# Reading a Helical Binder Against an Archaeal GTP-Binding Protein

A single tryptophan, set in a β-strand, gives this target site its most distinctive feature: a broad aromatic surface among smaller greasy side chains, with lysines on the strands nearby. A binder here has to cover the greasy part and still satisfy the charges. The target is a GTP-binding protein from Archaea, and the sequence shown may be only one of its domains. The binder is a 73-residue helical minibinder.

Every structure and outcome below is computed, not measured, so real binding could turn out differently.

Target sequence: MKMKVCLVGEAAVGKTSLIRRFVLDDFDDKYIQTLGTKVSKKEILTQATDGTGELRIDMTIWDIMGQKGFRELLKEAYFYGAKGILAVCDVTRKRTLDDLDDWIEGVYSVTGRIPIEFLANKVDLEKPELGEEELIQAARAYDSSFHFTSAKSGVNVELAFQSLGERIVKERYARKVVPEE

Starting binder sequence: SALYERAARLGFSPELVDRLTQQLFEAIKNGNPRRIRQVVREIEQEPNWFDLMEIVLLLAIQKVAEWMKRKAQ

Predicted structure:
């Protein structure tokens, strides 16, 4: 099963490092990079929704890095066909959580409503401005969940990507291919 | 480029890729969502369309980005 996901958030929240940590030894020297966009690929194994065994997900991860004006012109191309959003903020900078609303609305304007996982990144750093209460409130506003992550230590990185992949699969089966029961 | 080499490995002609890329680039540049949707639907008629879509979208983004960079200078 192939799926496109968008990794969104302000510059310097650690999006690129999260992708590198998730893809591990599959460095970006082989991936396609254009101005303001990097695309990486990772295979994920999950459980089939009918309980029959493993489902193989080929996840294409679009890292959107461009300026706001540039992003607005290109939003159709950036977000077309996305099935999920990884919305990344920096726990040491509260504004980066507030900024995610514009990113998410931009994706929704192209795709309609799709699953979101919030990644509250940089939990390895001191003096956080964001805690559970802020993330619970933000995730609830989008009927979504969140993970506290560190690209440096690896805390919850695989779990966050896995969780999004599983939610996308679950939504897809509920919509198209749910067997009669 | 690496994108054209990938398209060739998947069996897509450079002429097809160039045409779809140019059409998508013009549609994005002109802010025309209807034309963007038309090009996307044409891509969806191809075998291996998921990979072709990725290639064409990235090439079009590159063209738009370079066009905007030149206008800003």
């Amino acid at each position: 099963m192939k799926m496109k996901v968008c990794l969104v958030g302000e510059a310097a929240v650690g999006k690129t490092s999260l992708i590198r940590r998730f893809v591990l030894d599959d460095f970006d020297d082989k991936y396609i990079q254009t101005l303001g966009t990097k695309v990486s690929k990772k295979e994920i194994l999950t459980q089939a929704t009918d309980g029959t065994g493993e489902l193989r997900i080929d996840m294409t991860i679009w890292d959107i890095m461009g300026q706001k004006g540039f992003r607005e012109l290109l939003k159709e191309a950036y977000f077309y066909g996305a099935k999920g959003i990884l919305a990344v903020c920096d726990v040491t900078r509260k504004r980066t959580l507030d900024d995610l609303d514009d990113w998410i609305e931009g994706v929704y304007s192209v795709t309609g409503r799709i699953p979101i996982e919030f990644l509250a990144n940089k939990v390895d750093l001191e003096k956080p401005e964001l805690g559970e209460e802020e993330l619970i409130q933000a995730a609830r506003a989008y009927d979504s969940s969140f993970h506290f992550t560190s690209a440096k230590s690896g805390v919850n990185v695989e779990l966050a990507f896995q969780s999004l992949g599983e939610r996308i699969v679950k939504e897809r089966y509920a919509r198209k291919v749910v067997p009669e029961e | 480029s690496a994108l054209y080499e990938r398209a060739a490995r998947l069996g897509f002609s450079p002429e097809l890729v160039d045409r779809l890329t140019q059409q998508l680039f013009e549609a994005i540049k002109n802010g025309n969502p209807r034309r963007i949707r038309q090009v996307v639907r044409e891509i969806e008629q191809e075998p291996n369309w998921f990979d072709l879509m990725e290639i064409v979208l990235l090439l079009a983004i590159q063209k738009v980005a370079e066009w905007m960079k030149r206008k800003a200078q």

The tryptophan is target Trp62. In the starting model, binder Leu57 and Leu58 on helix 4 both pack against it. Further along that helix, Ile61 and Val64 reach target Leu74, while Ala65 and Met68 meet target Phe70. Charged pairs sit at the other end: binder Asp51 with target Lys2, and binder Glu54 with target Lys41. Helix 3 contributes Glu44, which hydrogen-bonds to target Tyr80, and helix 1 contributes Leu3, which packs on target Ile32.

Each variant below is compared with the parent sequence, meaning the best design at that point.

## p.Ala65Thr/p.Lys69Ala

What happens when helix 4 gains a small polar side chain at position 65 and loses a long charged one at position 69?

Result: p.Ala65Thr/p.Lys69Ala is predicted to strengthen binding, and it becomes the new parent sequence. Ala65 packs on target Leu35 and Phe70; Thr65 keeps only Leu35. Lys69 makes slight contact with Leu35, and Ala69 makes none that lasts. These contacts don't explain the gain, and the two changes can't be separated.

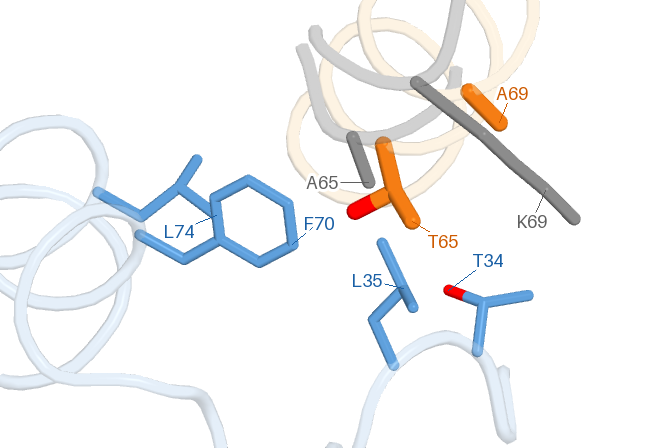
Close-up of p.Ala65Thr/p.Lys69Ala, with the old side chains gray, the new ones orange and target residues Thr34, Leu35, Phe70 and Leu74 blue. Dashes in these pictures mark polar contacts in a single prediction; only those that persist from model to model count as bonds in the text.

## p.Leu58Trp/p.Val64Trp

Can two positions on helix 4 take the largest natural side chain?

Result: p.Leu58Trp/p.Val64Trp is predicted to weaken binding severely, so the parent sequence stays. In the parent, Leu58 nestles among target Ile32, Thr37, Val39 and Trp62, and Val64 packs on target Leu73 and Leu74. The variant has no reliably modelled placement. Tryptophan's bulk is a likely reason, though the pair doesn't show which position objects.

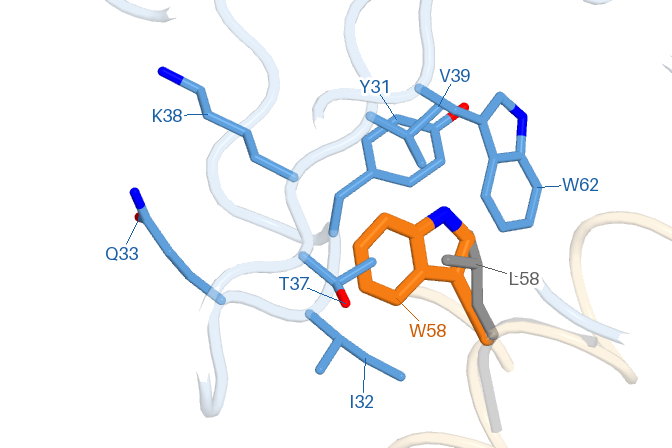
Close-up of p.Leu58Trp, laid onto the earlier design's pose, with target residues Tyr31, Ile32, Gln33, Thr37, Lys38, Val39 and Trp62.

## p.Leu57Glu

Does position 57, in the middle of helix 4, accept a negative charge?

Result: p.Leu57Glu is predicted to destabilize the complex drastically, and the parent sequence is kept. Leu57 packs on target Trp62 and Ala77, both nonpolar surfaces. With glutamate there, the model no longer settles on a dependable pose. As a single change, this points to position 57 itself: a charge probably pays too much to be buried against such neighbors.

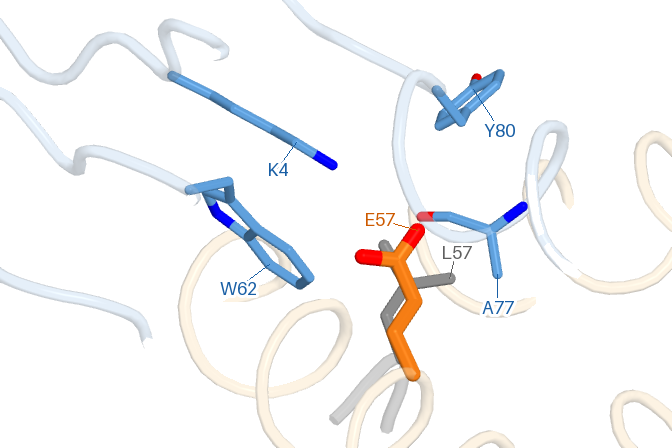
Close-up of p.Leu57Glu with target residues Lys4, Trp62, Ala77 and Tyr80.

## p.Met53Tyr

Position 53 lies one helical turn before Leu57. How does an aromatic side chain with a hydroxyl group compare with methionine?

Result: p.Met53Tyr is predicted to weaken binding, and the parent sequence remains in place. Met53 packs on target Tyr80. Tyr53 instead hydrogen-bonds to target Lys4 and to the backbone of Tyr80, and binder Arg6 gains a salt bridge with target Asp26. Meanwhile Leu3 and Leu58 leave target Ile32, and Ile61 leaves target Ala77. Perhaps the new polar contacts don't repay that lost greasy packing.

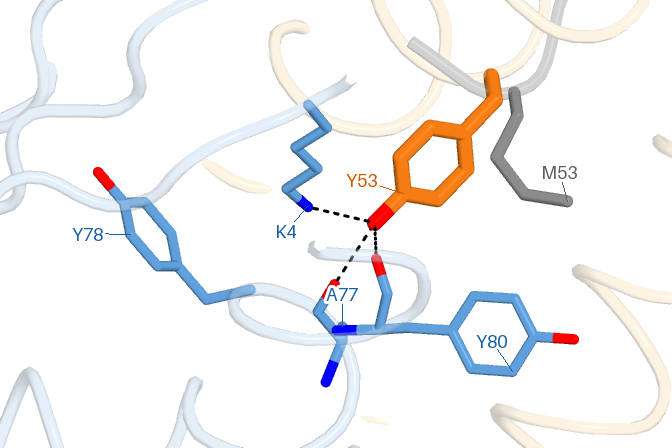
Close-up of p.Met53Tyr with target residues Lys4, Ala77, Tyr78 and Tyr80.

## p.Leu3Met/p.Thr65Asn

What if helix 1 swaps leucine for the more flexible methionine while helix 4 swaps threonine for asparagine?

Result: together, p.Leu3Met/p.Thr65Asn is predicted to weaken binding by a wide margin, leaving the parent sequence unchanged. Leu3 packs on target Ile32, but Met3 finds no lasting partner. Asn65 still packs on target Leu35, as Thr65 does. The whole pose moves, and binder Leu58, Ile61 and Met68 each lose a greasy contact. Lost packing may explain the drop, but blame can't be divided between the two changes.

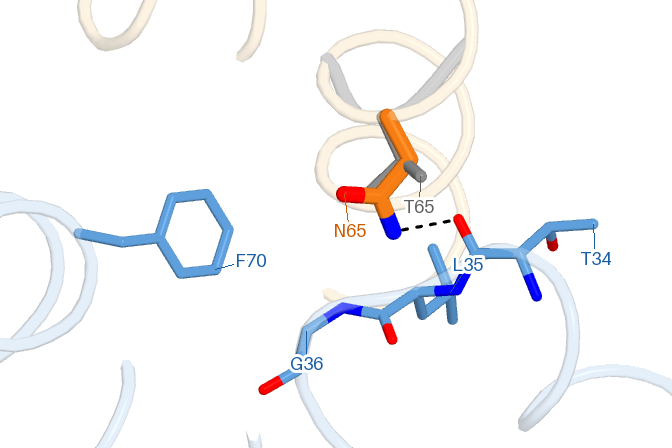
Close-up of p.Thr65Asn, with the old binder laid onto the new pose, and target residues Thr34, Leu35, Gly36 and Phe70.

## p.Gln62Ala

Does the polar side chain at position 62 of helix 4 matter, or will a bare methyl group do?

Result: p.Gln62Ala is predicted to leave binding about the same, and the parent sequence is retained. Gln62 grazes target Thr34, and Ala62 does likewise. With so little contact on either side of the change, a neutral outcome is unsurprising.

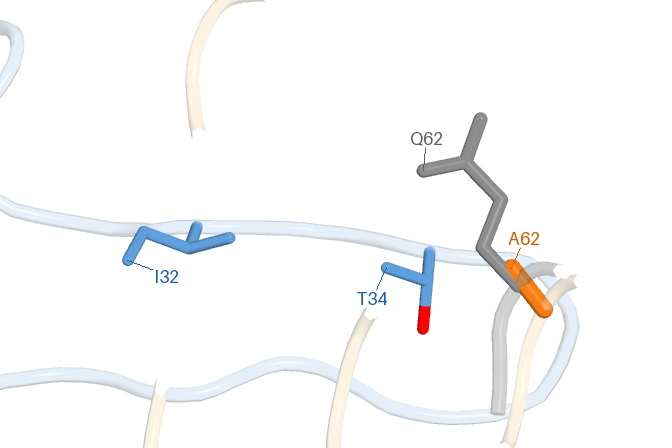
Close-up of p.Gln62Ala with target residues Ile32 and Thr34.

## p.Phe50Trp/p.Thr65Asn

Near the start of helix 4, is a bigger aromatic ring an upgrade on phenylalanine when position 65 also becomes asparagine?

Result: p.Phe50Trp/p.Thr65Asn is predicted to destabilize the complex greatly, and the parent sequence carries on. Phe50 packs on target Lys2 and Met3, and Thr65 on target Leu35. Neither new side chain has a trustworthy modelled position. Tryptophan may be too large for its spot, but the asparagine could share the blame.

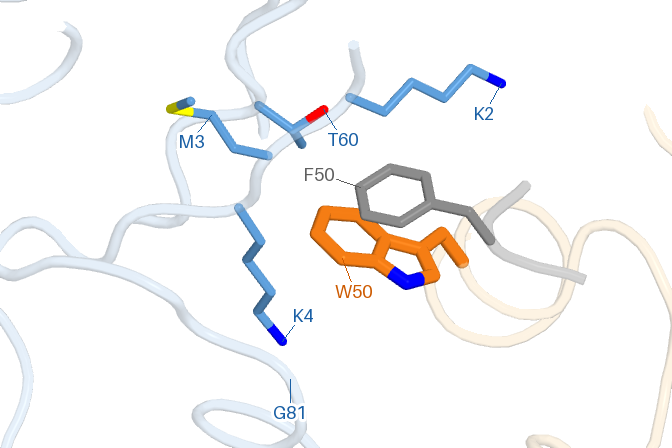
Close-up of p.Phe50Trp with target residues Lys2, Met3, Lys4, Thr60 and Gly81.

## p.Ala2Asp/p.Glu44Leu

Helix 1 gains a negative charge at position 2 as helix 3 gives one up at position 44. What does the exchange do?

Result: the model expects much weaker binding from p.Ala2Asp/p.Glu44Leu, so the parent sequence stands. Position 2 has no steady target contact before or after. Glu44 hydrogen-bonds to target Tyr80, whereas Leu44 only packs on it. The pose also shifts: Leu3 leaves target Ile32 and Phe50 leaves target Met3. Losing the hydrogen bond is a plausible part of the cost, since leucine cannot replace it, but the variant doesn't isolate that change.

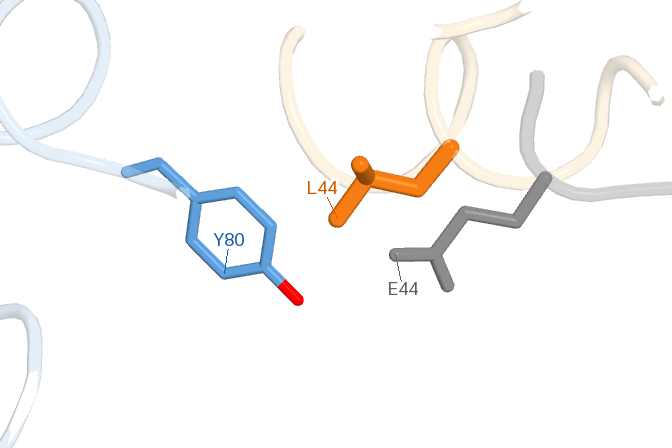
Close-up of p.Glu44Leu with target residue Tyr80.

## p.Ile61Val

How much does one methylene group count at position 61, in the core of helix 4's contact face?

Result: p.Ile61Val is predicted to weaken binding strongly, and the parent sequence is kept. Ile61 packs on target Leu74, Ala77 and Tyr78; Val61 holds only Leu74. Binder Ile28 picks up Ala77, evidently without making good the loss. Valine is smaller, so it probably fills this site less well.

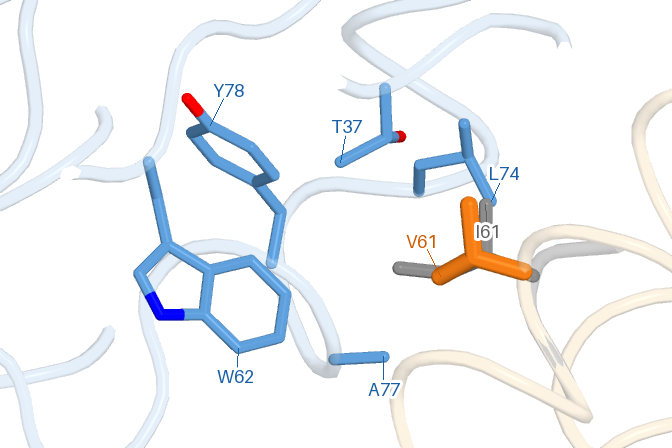
Close-up of p.Ile61Val with target residues Thr37, Trp62, Leu74, Ala77 and Tyr78.

## p.Ile61Leu

Leucine has the same number of atoms as isoleucine but branches elsewhere. Does position 61 notice?

Result: p.Ile61Leu is predicted to destabilize the complex heavily, and the parent sequence holds. Leu61 exchanges target Leu74, Ala77 and Tyr78 for Leu35 and Thr37, and the binder shifts as a whole. Size alone can't account for this. Set beside the valine variant, it suggests that the shape of the side chain matters here as well as its bulk.

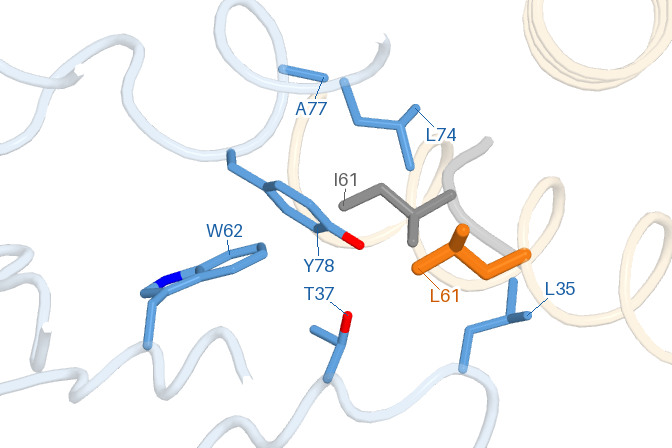
Close-up of p.Ile61Leu with target residues Leu35, Thr37, Trp62, Leu74, Ala77 and Tyr78.

## p.Leu3Ile/p.Met53Ile

Can isoleucine serve at both position 3 on helix 1 and position 53 on helix 4?

Result: p.Leu3Ile/p.Met53Ile is predicted to weaken binding substantially, so the parent sequence is unchanged. Yet Ile3 keeps target Ile32 and adds Thr34, Ile53 still packs on target Tyr80, and binder Leu57 reaches Tyr80 too. The contacts offer no explanation, and the two changes remain entangled.

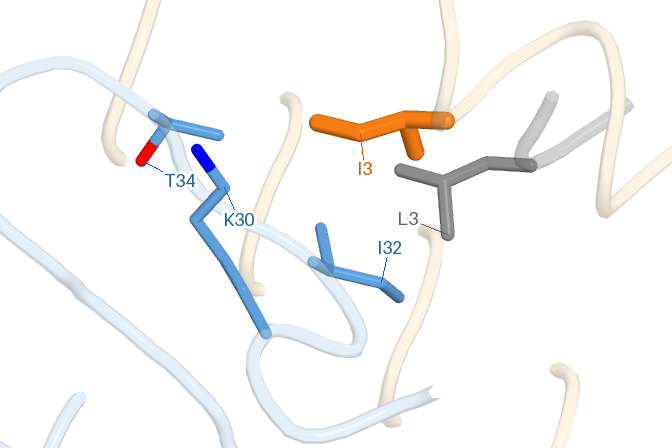
Close-up of p.Leu3Ile with target residues Lys30, Ile32 and Thr34.

## p.Met53Arg

What does a long, positively charged side chain do at position 53?

Result: p.Met53Arg is predicted to strengthen binding and becomes the new parent sequence. Arg53 packs on target Tyr80, as Met53 does. Around it, binder Arg37 also comes to pack on Tyr80, and Phe50 adds target Lys4. A positive charge beside an aromatic ring is generally favorable, and may be what arginine offers here that methionine, tyrosine and isoleucine do not.

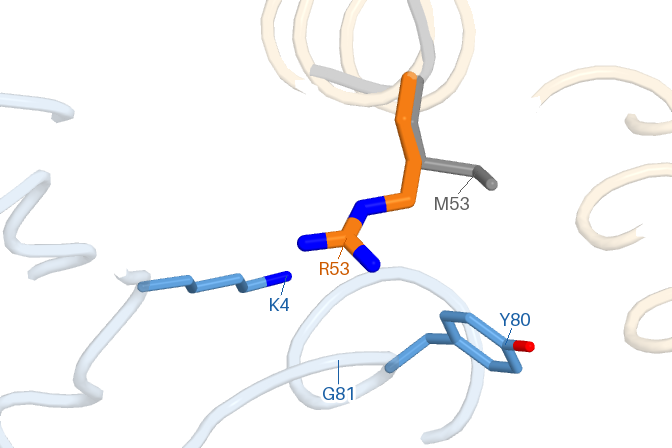
Close-up of p.Met53Arg with target residues Lys4, Tyr80 and Gly81.

## p.Leu3Tyr/p.Arg41Ile

With Arg53 in place, how do an aromatic residue on helix 1 and a greasy one at position 41 of helix 3 fare?

Result: p.Leu3Tyr/p.Arg41Ile is predicted to weaken binding, and the parent sequence with Arg53 stays. There, Leu3 packs on target Phe27 and Tyr31; Tyr3 turns to target Ile32 instead. Arg41 has only marginal contact with target Tyr80, and Ile41 has none that persists. The lost aromatic partners may matter, but the variant can't assign the cost to either change.

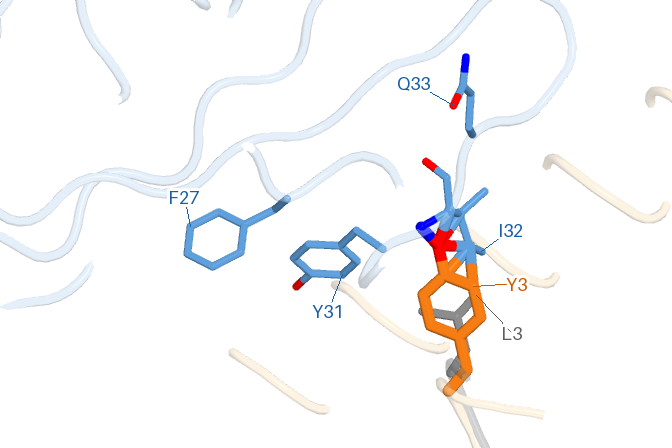
Close-up of p.Leu3Tyr with target residues Phe27, Tyr31, Ile32 and Gln33.

## p.Arg6Asn/p.Glu54Lys

What follows from neutralizing position 6 on helix 1 and reversing the charge at position 54 on helix 4?

Result: p.Arg6Asn/p.Glu54Lys is predicted to destabilize the complex profoundly, and the parent sequence survives. Arg6 forms a salt bridge with target Asp26, and Glu54 forms one with target Lys41, despite having Asp26's like charge close by. The variant yields no pose to rely on. Asparagine can't supply Arg6's charge, and lysine would probably repel Lys41; which matters more is unresolved.

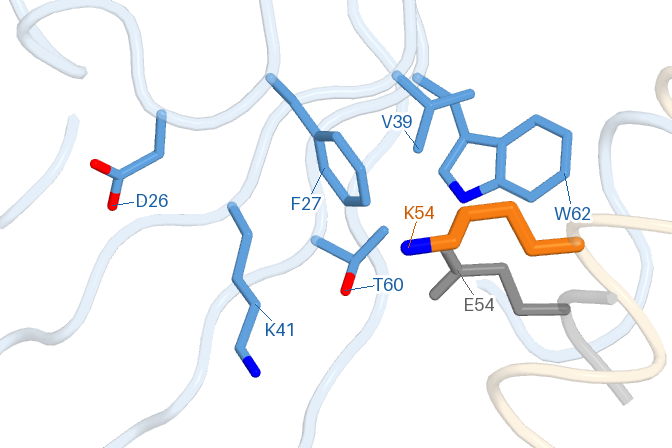
Close-up of p.Glu54Lys with target residues Asp26, Phe27, Val39, Lys41, Thr60 and Trp62.

## p.Leu3Phe/p.Glu54Trp

Can aromatic rings replace leucine at position 3 and glutamate at position 54?

Result: p.Leu3Phe/p.Glu54Trp is predicted to weaken binding very markedly, so the parent sequence is again retained. It gives up Leu3's packing on target Phe27 and Tyr31 and Glu54's salt bridge with target Lys41, and the model offers no convincing replacement pose. Tryptophan carries no charge to pair with Lys41, a likely handicap, though the phenylalanine may contribute.

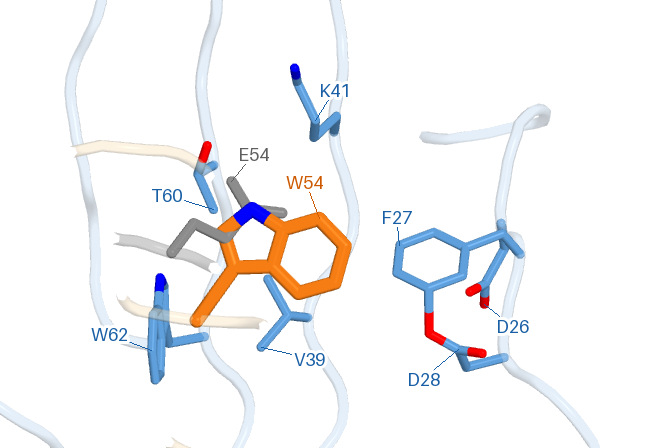
Close-up of p.Glu54Trp with target residues Asp26, Phe27, Asp28, Val39, Lys41, Thr60 and Trp62.

## The best design overall

The best design is the parent sequence carrying p.Met53Arg/p.Ala65Thr/p.Lys69Ala. It is predicted to bind far more strongly than the starting design. In its final model, Thr65 hydrogen-bonds to the backbone of target Thr34 and packs on target Phe70.

Final binder sequence: SALYERAARLGFSPELVDRLTQQLFEAIKNGNPRRIRQVVREIEQEPNWFDLREIVLLLAIQKVTEWMARKAQ

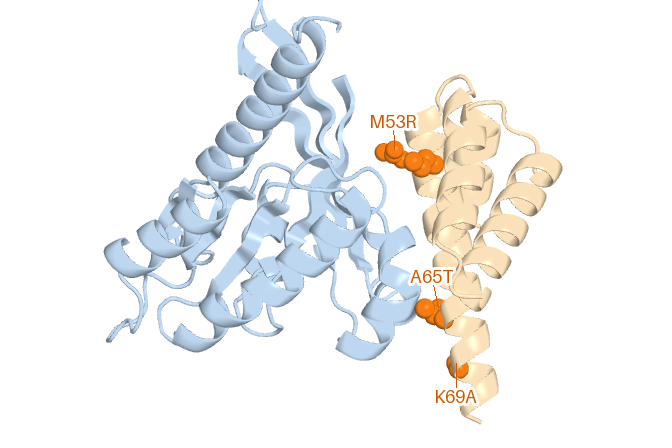
The whole final complex, with the target pale blue, the binder pale orange, and the side chains that differ from the start, Arg53, Thr65 and Ala69, as orange spheres.

## What this target wants from a binder

The predictions favor a greasy stripe along helix 4, fitted closely to the target. Leu57 should stay nonpolar against target Ala77 and the nearby Trp62. Ile61 is the most exacting position: both a smaller side chain and a differently branched one cost heavily. Leu58 and Val64 belong to the same stripe, and putting tryptophan at both is best avoided.

Charge belongs at the edges. Asp51 pairs with target Lys2, Glu54 with Lys41, and Arg6 with Asp26. Replacing Glu54 fails in both variants that try it, though each also alters helix 1. Beside target Tyr80, arginine is the favored choice at position 53, and Glu44 looks worth keeping, with the caution that its replacement is tested only alongside another change.

Other lessons are looser. Leucine at position 3 outperforms methionine, isoleucine, tyrosine and phenylalanine, but always in paired variants. Phe50 seems preferable to tryptophan, and Thr65 to asparagine, with the same reservation. Position 62 tolerates alanine in the earlier parent; in the final model Gln62 hydrogen-bonds to target Tyr31, so that tolerance may no longer hold.